Scientist: The starting design is a 63-residue minibinder against beta-hydroxyacyl-ACP dehydratase from unclassified Candidatus Omnitrophota.

Target: MAAFCFIDGVLELKKNESVTAFYALKGTEEFLEDHFKGFPIMPGVLVFEALKQAAVLLLADLEAKGRAFRLVEADDLKFGRFVKPENRLNIFARLLKKEGSRYFFEGRVDLAAETVRKALTAHFTLEGV

Starting design: MSEEELLEELRKGMRRLAYIFPDIMEEFKEVAIKKAKKKGKKLTERQLLAQFFGLPDFKEEEQ

How does it sit?

Colleague: Helix 1 lies along target E30, D34, H35 and F36, and the following loop sets binder F21 in a hydrophobic patch. Helix 2 crosses target V45 and the strand around L71, while helix 3 hydrogen-bonds to the target backbone at G44 and V45. All structures and outcomes here are computed, with no experiment behind them.

Scientist: Take that as the baseline. What if the binder gets F to M at position 52, L to Q at 55 and F to I at 58?

Colleague: F52 rests on target V45 and L55 on target F82; F58 has no steady partner. The design ranks worse. M52 keeps the backbone hydrogen bonds but loses its packing, and polar Q55 only grazes target F79 and F82. Reduced hydrophobic contact may be the cost.

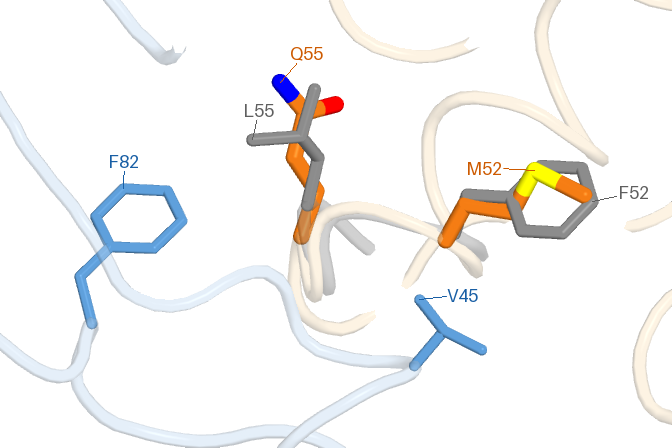
F to M at 52 and L to Q at 55 near target V45 and F82, with old side chains gray, new ones orange and target residues blue. The close-ups each come from a single predicted structure, whose polar contacts are dashed; the discussion ignores those that don't recur across predictions.

Scientist: What about E to H at position 9, G to K at 13, I to L at 24 and D to N at 57?

Colleague: E9 touches target F36, G13 skims target D34 and H35, I24 meets target L46 and E49, and D57 is free. This comes out behind in the prediction. K13 hydrogen-bonds to target E33's backbone, but binder L10 and R16 lose target F36 and D34, respectively. Perhaps replacing tiny glycine crowds helix 1.

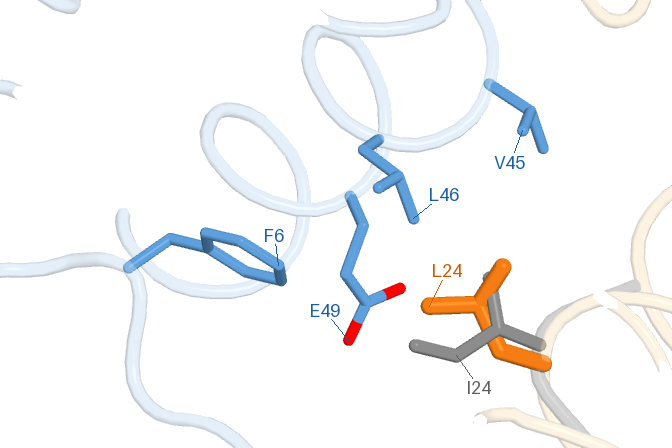
I to L at 24 beside target L46 and E49.

Scientist: And E to L at position 9, F to Q at 53 and G to M at 54?

Colleague: E9 meets target F36, F53 covers target H35 and P43, and G54 brushes target G44, F79 and F82. The combination is computed to be unfavorable. Q53 hydrogen-bonds to target H35 and M54 reaches target G44 and F79, but binder F52 loses a backbone bond and its packing, which may outweigh those gains.

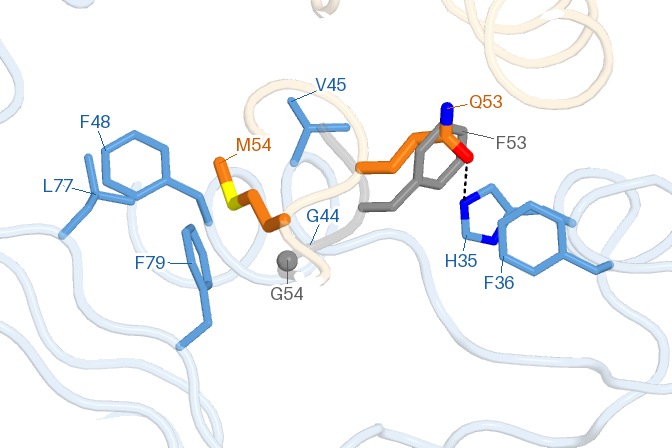
F to Q at 53 and G to M at 54 near target H35, G44 and F79.

Scientist: Consider R to E at position 16, F to N at 21, I to L at 24 and F to Y at 52.

Colleague: R16 forms salt bridges with target E30 and D34, and F21 nestles among target F4, F6, F31 and L46. I24 touches target L46 and E49, and F52 target V45. These mutations are predicted to destabilize the complex. E16 faces the like-charged target D34 and N21 leaves the hydrophobic patch, both plausible penalties.

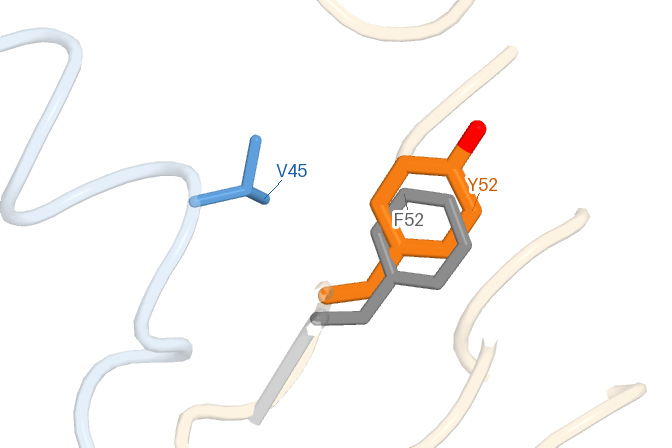
F to Y at 52 beside target V45.

Scientist: What of F to M at position 52, D to E at 57 and F to L at 58?

Colleague: Only F52 has steady contacts, with target G44 and V45. The design ranks about the same, so the baseline stays. M52 preserves both backbone bonds and packing, suggesting the ring is dispensable.

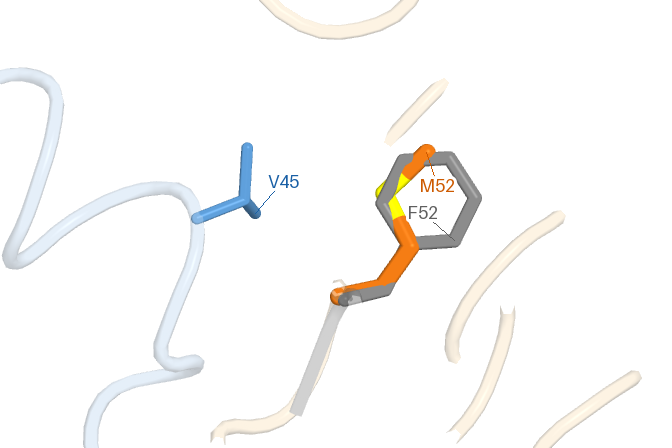
F to M at 52 beside target V45.

Scientist: And F to R at position 21 with Q to L at 51?

Colleague: F21 occupies the hydrophobic patch, and Q51 skims target V45 and F79. The prediction is essentially level, and neither is kept. R21 touches target F4 and hydrogen-bonds to target A3's backbone, while binder L17 picks up target F4 and F31, possibly compensating for the ring.

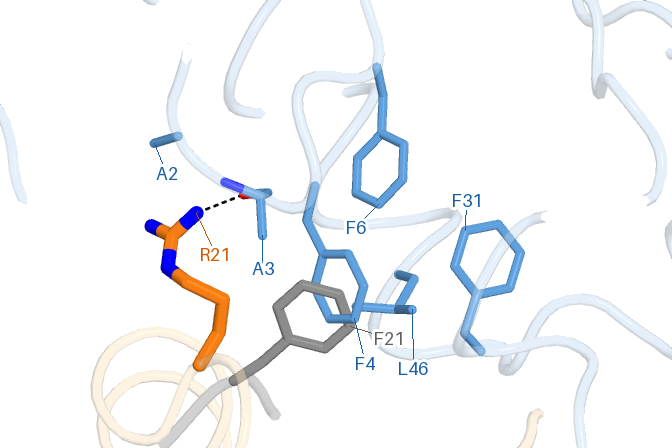
F to R at 21 near target A3, F4 and F31.

Scientist: How about I to L at position 20, F to I at 53, L to G at 55 and F to Y at 58?

Colleague: I20 meets target E30, F53 target H35 and P43, and L55 target F82; F58 is unengaged. This is inferior by the score, although Y58 reaches target L77 and F79. I53 shifts to target F36 and G55 has no side chain to pack, so the lost contacts may matter more.

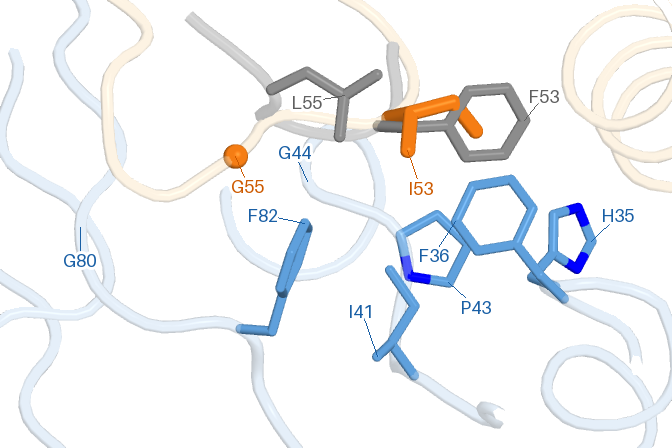
F to I at 53 and L to G at 55 near target H35, F36 and F82.

Scientist: Take R to Q at position 16, K to I at 35, F to Y at 53 and G to K at 54.

Colleague: R16 pairs with target E30 and D34, and F53 covers target H35 and P43; K35 and G54 make only glancing contact. The design ranks far worse. Q16 loses the salt bridges, yet I35 gains packing and Y53 and K54 add hydrogen bonds. The contacts don't explain so large a drop.

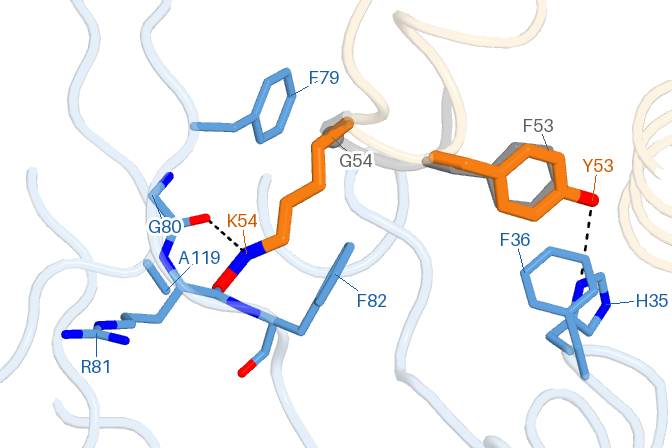
F to Y at 53 and G to K at 54 near target H35, G80 and R81.

Scientist: What about F to Y at position 21, K to R at 41 and L to I at 55?

Colleague: F21 sits in the hydrophobic patch and L55 on target F82, while K41 has no partner. This comes out ahead in the prediction and becomes the baseline. Y21 and I55 keep the same neighbors and R41 remains free, so the contacts offer no clear reason.

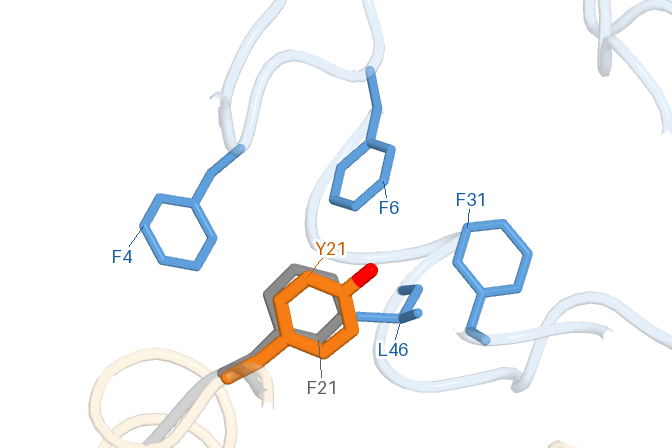
F to Y at 21 among target F4, F6, F31 and L46.

Scientist: And L to F at position 10, I to V at 20, E to M at 27 and K to G at 38?

Colleague: L10 touches target F36, and I20 target E30. E27 pairs with target K52 and hydrogen-bonds to target L71's backbone; K38 pairs with target E73. The design falls far behind in the prediction, with no reliable placement. Removing two charged anchors could contribute, as could glycine loosening the helix.

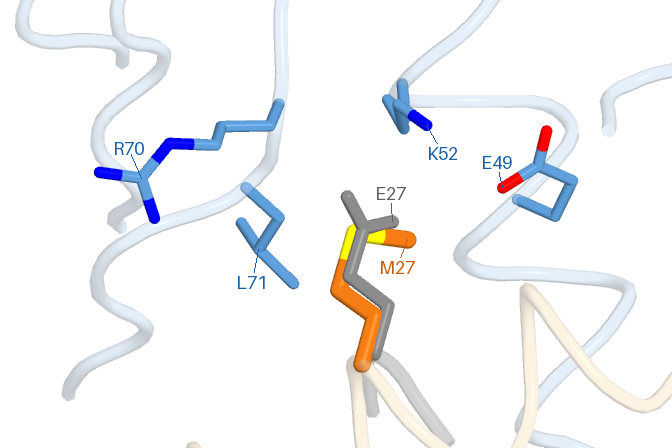
E to M at 27 with target K52 and L71.

Scientist: What of R to Q at position 16 and K to Q at 35?

Colleague: R16 bridges to target E30 and D34, while K35 skims target A74 through L77. The ranking hardly moves, and the baseline stands. Q16 still touches target D34, and Q35 hydrogen-bonds to target D75. Either the salt bridges matter little or the new bond offsets their loss.

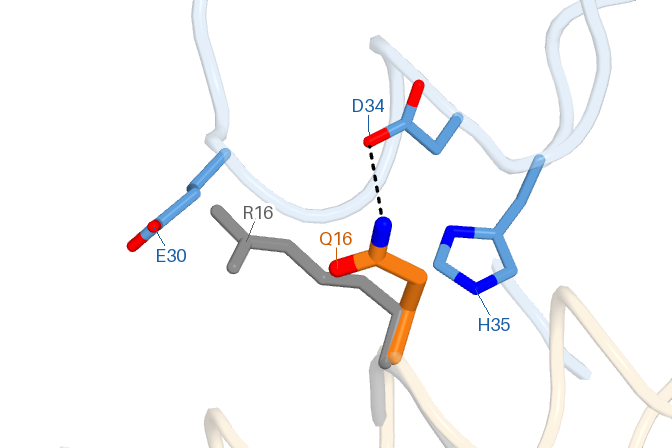
R to Q at 16 near target E30, D34 and H35.

Scientist: Consider Y to V at position 21, E to V at 27, F to I at 28 and F to T at 53.

Colleague: Y21 fills the hydrophobic patch and E27 holds target K52 and L71. F28 covers target V45, F48 and L77, and F53 target H35, F36 and P43. This is computed to be strongly unfavorable. The binder shifts, V21 leaves the target's aromatic rings and V27 loses the salt bridge. The smaller side chains probably fit this surface poorly.

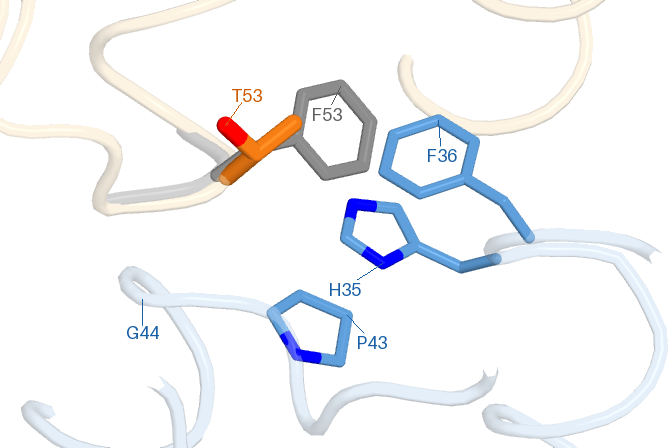
F to T at 53 near target H35, F36 and P43.

Scientist: How about Y to R at position 21, with F to W at both 52 and 53?

Colleague: Y21 lies in its patch, F52 on target V45, and F53 on target H35, F36 and P43. The design ranks worse. W53 adds target I41, but R21 packs only against target F4, and binder R16 and L17 slip off target H35. The larger rings may disturb helix 1.

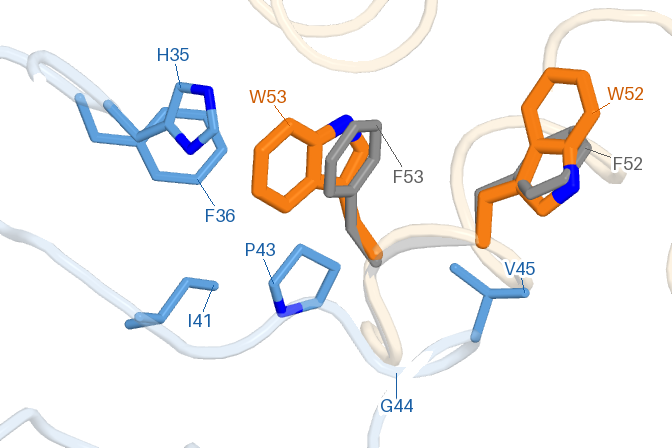
F to W at 52 and 53 near target H35, I41 and V45.

Scientist: And Y to N at position 21 with F to R at 52?

Colleague: Y21 contacts target F4, F6, F31 and L46, and F52 holds target G44 and V45. The pair is predicted to destabilize the complex greatly. No dependable pose emerges, plausibly because two hydrophobic sites receive polar side chains at once.

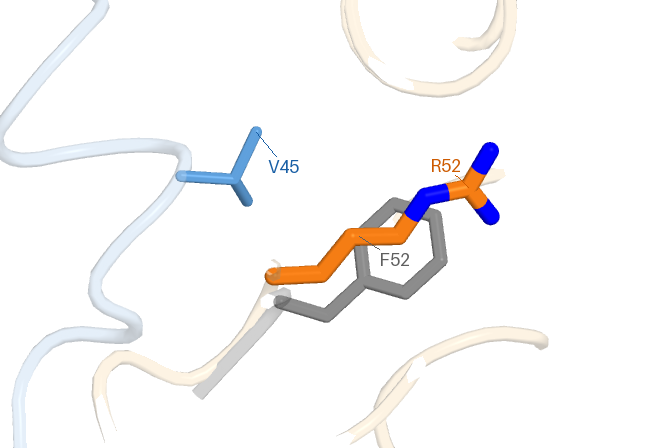
F to R at 52 with target V45.

Scientist: Take E to D at position 9, K to R at 34 and Q to D at 51.

Colleague: E9 and Q51 only brush the target; K34 hydrogen-bonds to target V72's backbone, near target R102. This is inferior by the score. R34 keeps that bond but approaches target R70, and both aspartates make little contact. Aspartate's poor fit in helices is one possible cause.

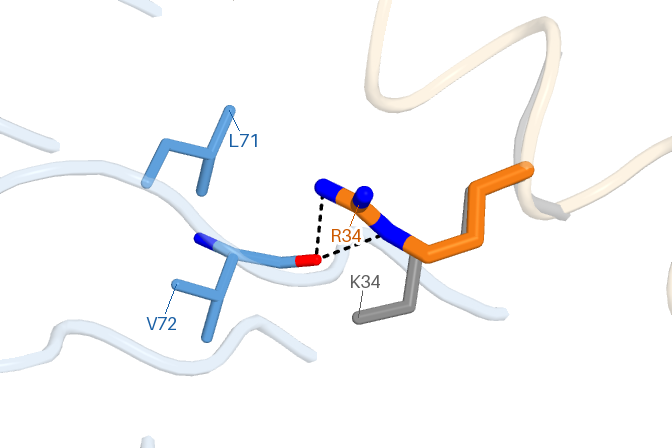
K to R at 34 beside target L71 and V72.

Scientist: What about K to M at position 35 and F to M at 52?

Colleague: K35 grazes target A74 through L77, and F52 holds target G44 and V45. The design ranks better, and both mutations carry forward. M35 settles against target A74 and L77, while M52 retains the backbone bonds. Since earlier designs with M52 show no gain, the new hydrophobic packing at 35 is a plausible reason, though it isn't isolated.

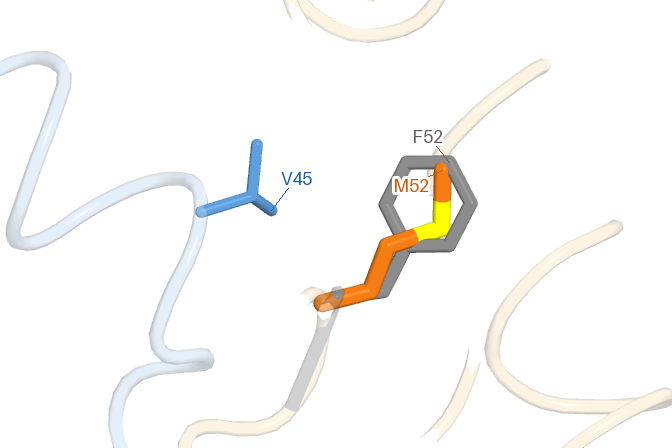
F to M at 52 beside target V45.

Scientist: And M to F at position 25, A to L at 32, Q to Y at 51 and K to I at 59?

Colleague: M25 touches target V45, Q51 skims target G44, V45 and F79, and the others lack steady contacts. This is predicted to stabilize the complex and becomes the baseline. Y51 lies against target L77 and F79, with L32 grazing the former. F25 leaves target V45, but binder L17 and M52 take it up. Fuller hydrophobic coverage probably helps.

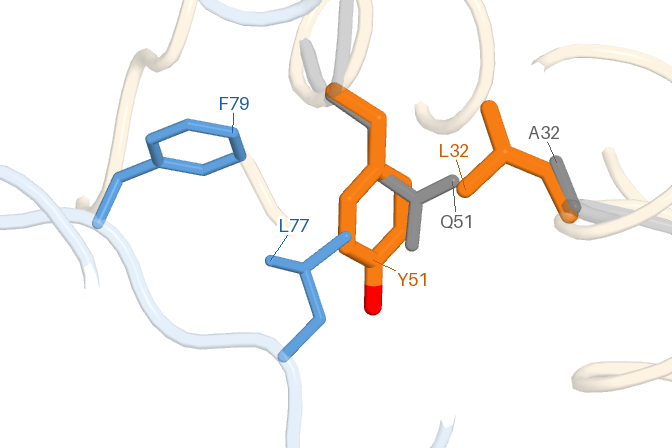
Q to Y at 51 and A to L at 32 near target L77 and F79.

Scientist: What of L to I at position 10, V to I at 31, K to N at 38 and Y to A at 51?

Colleague: L10 meets target F36, V31 target L71 through A74, and Y51 target L77 and F79; K38 pairs with target E73 and D75. This comes out behind in the prediction. I10 and I31 keep those partners, but N38 trades the salt bridges for a hydrogen bond and A51 scarcely reaches target F79. Either loss could be responsible.

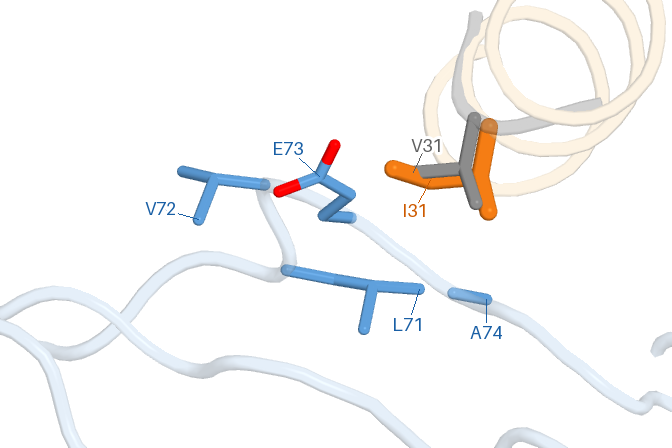
V to I at 31 along target L71, V72, E73 and A74.

Scientist: Which design is best overall?

Colleague: The one carrying Y21, F25, L32, M35, R41, Y51, M52, I55 and I59. It ranks far better than the start, with a confidently predicted interface.

Final design: MSEEELLEELRKGMRRLAYIYPDIFEEFKEVLIKMAKKKGRKLTERQLLAYMFGIPDFIEEEQ

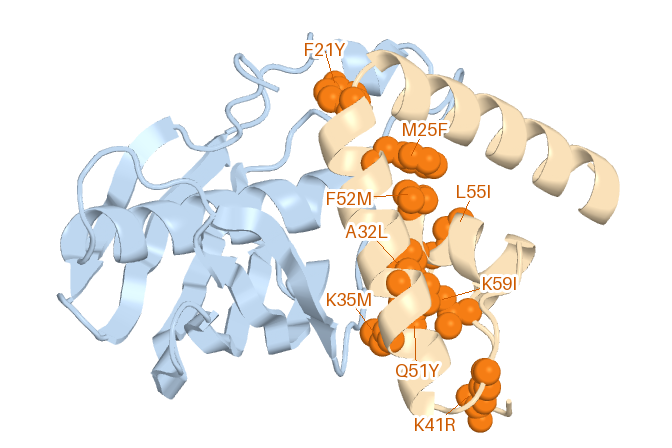
The final complex, with the target pale blue, the binder pale orange and side chains that differ from the start as orange spheres.

Scientist: So what does this target want from a binder?

Colleague: The predictions favor broad hydrophobic coverage. That means aromatic rings at binder 21 against target F4, F31 and L46, at 28 against target V45 and F48, at 51 against target L77 and F79, and at 53 against target H35, F36 and P43. Nonpolar binder L10, L17, I24, V31, M35 and I55 fill in around them. Position 52 bonds to target G44 and V45 through its backbone and accepts methionine or phenylalanine. Binder E27 complements target K52, and binder K38 complements target E73 and D75, while the charge on binder R16 appears more negotiable.

The predictions disfavor designs that replace binder F53, enlarge G13 or G54, put asparagine at 21, or remove the charge at 27 or 38. Those mutations all come in groups, so individual blame is uncertain, but added contacts often fail to make up for disturbing the existing ones.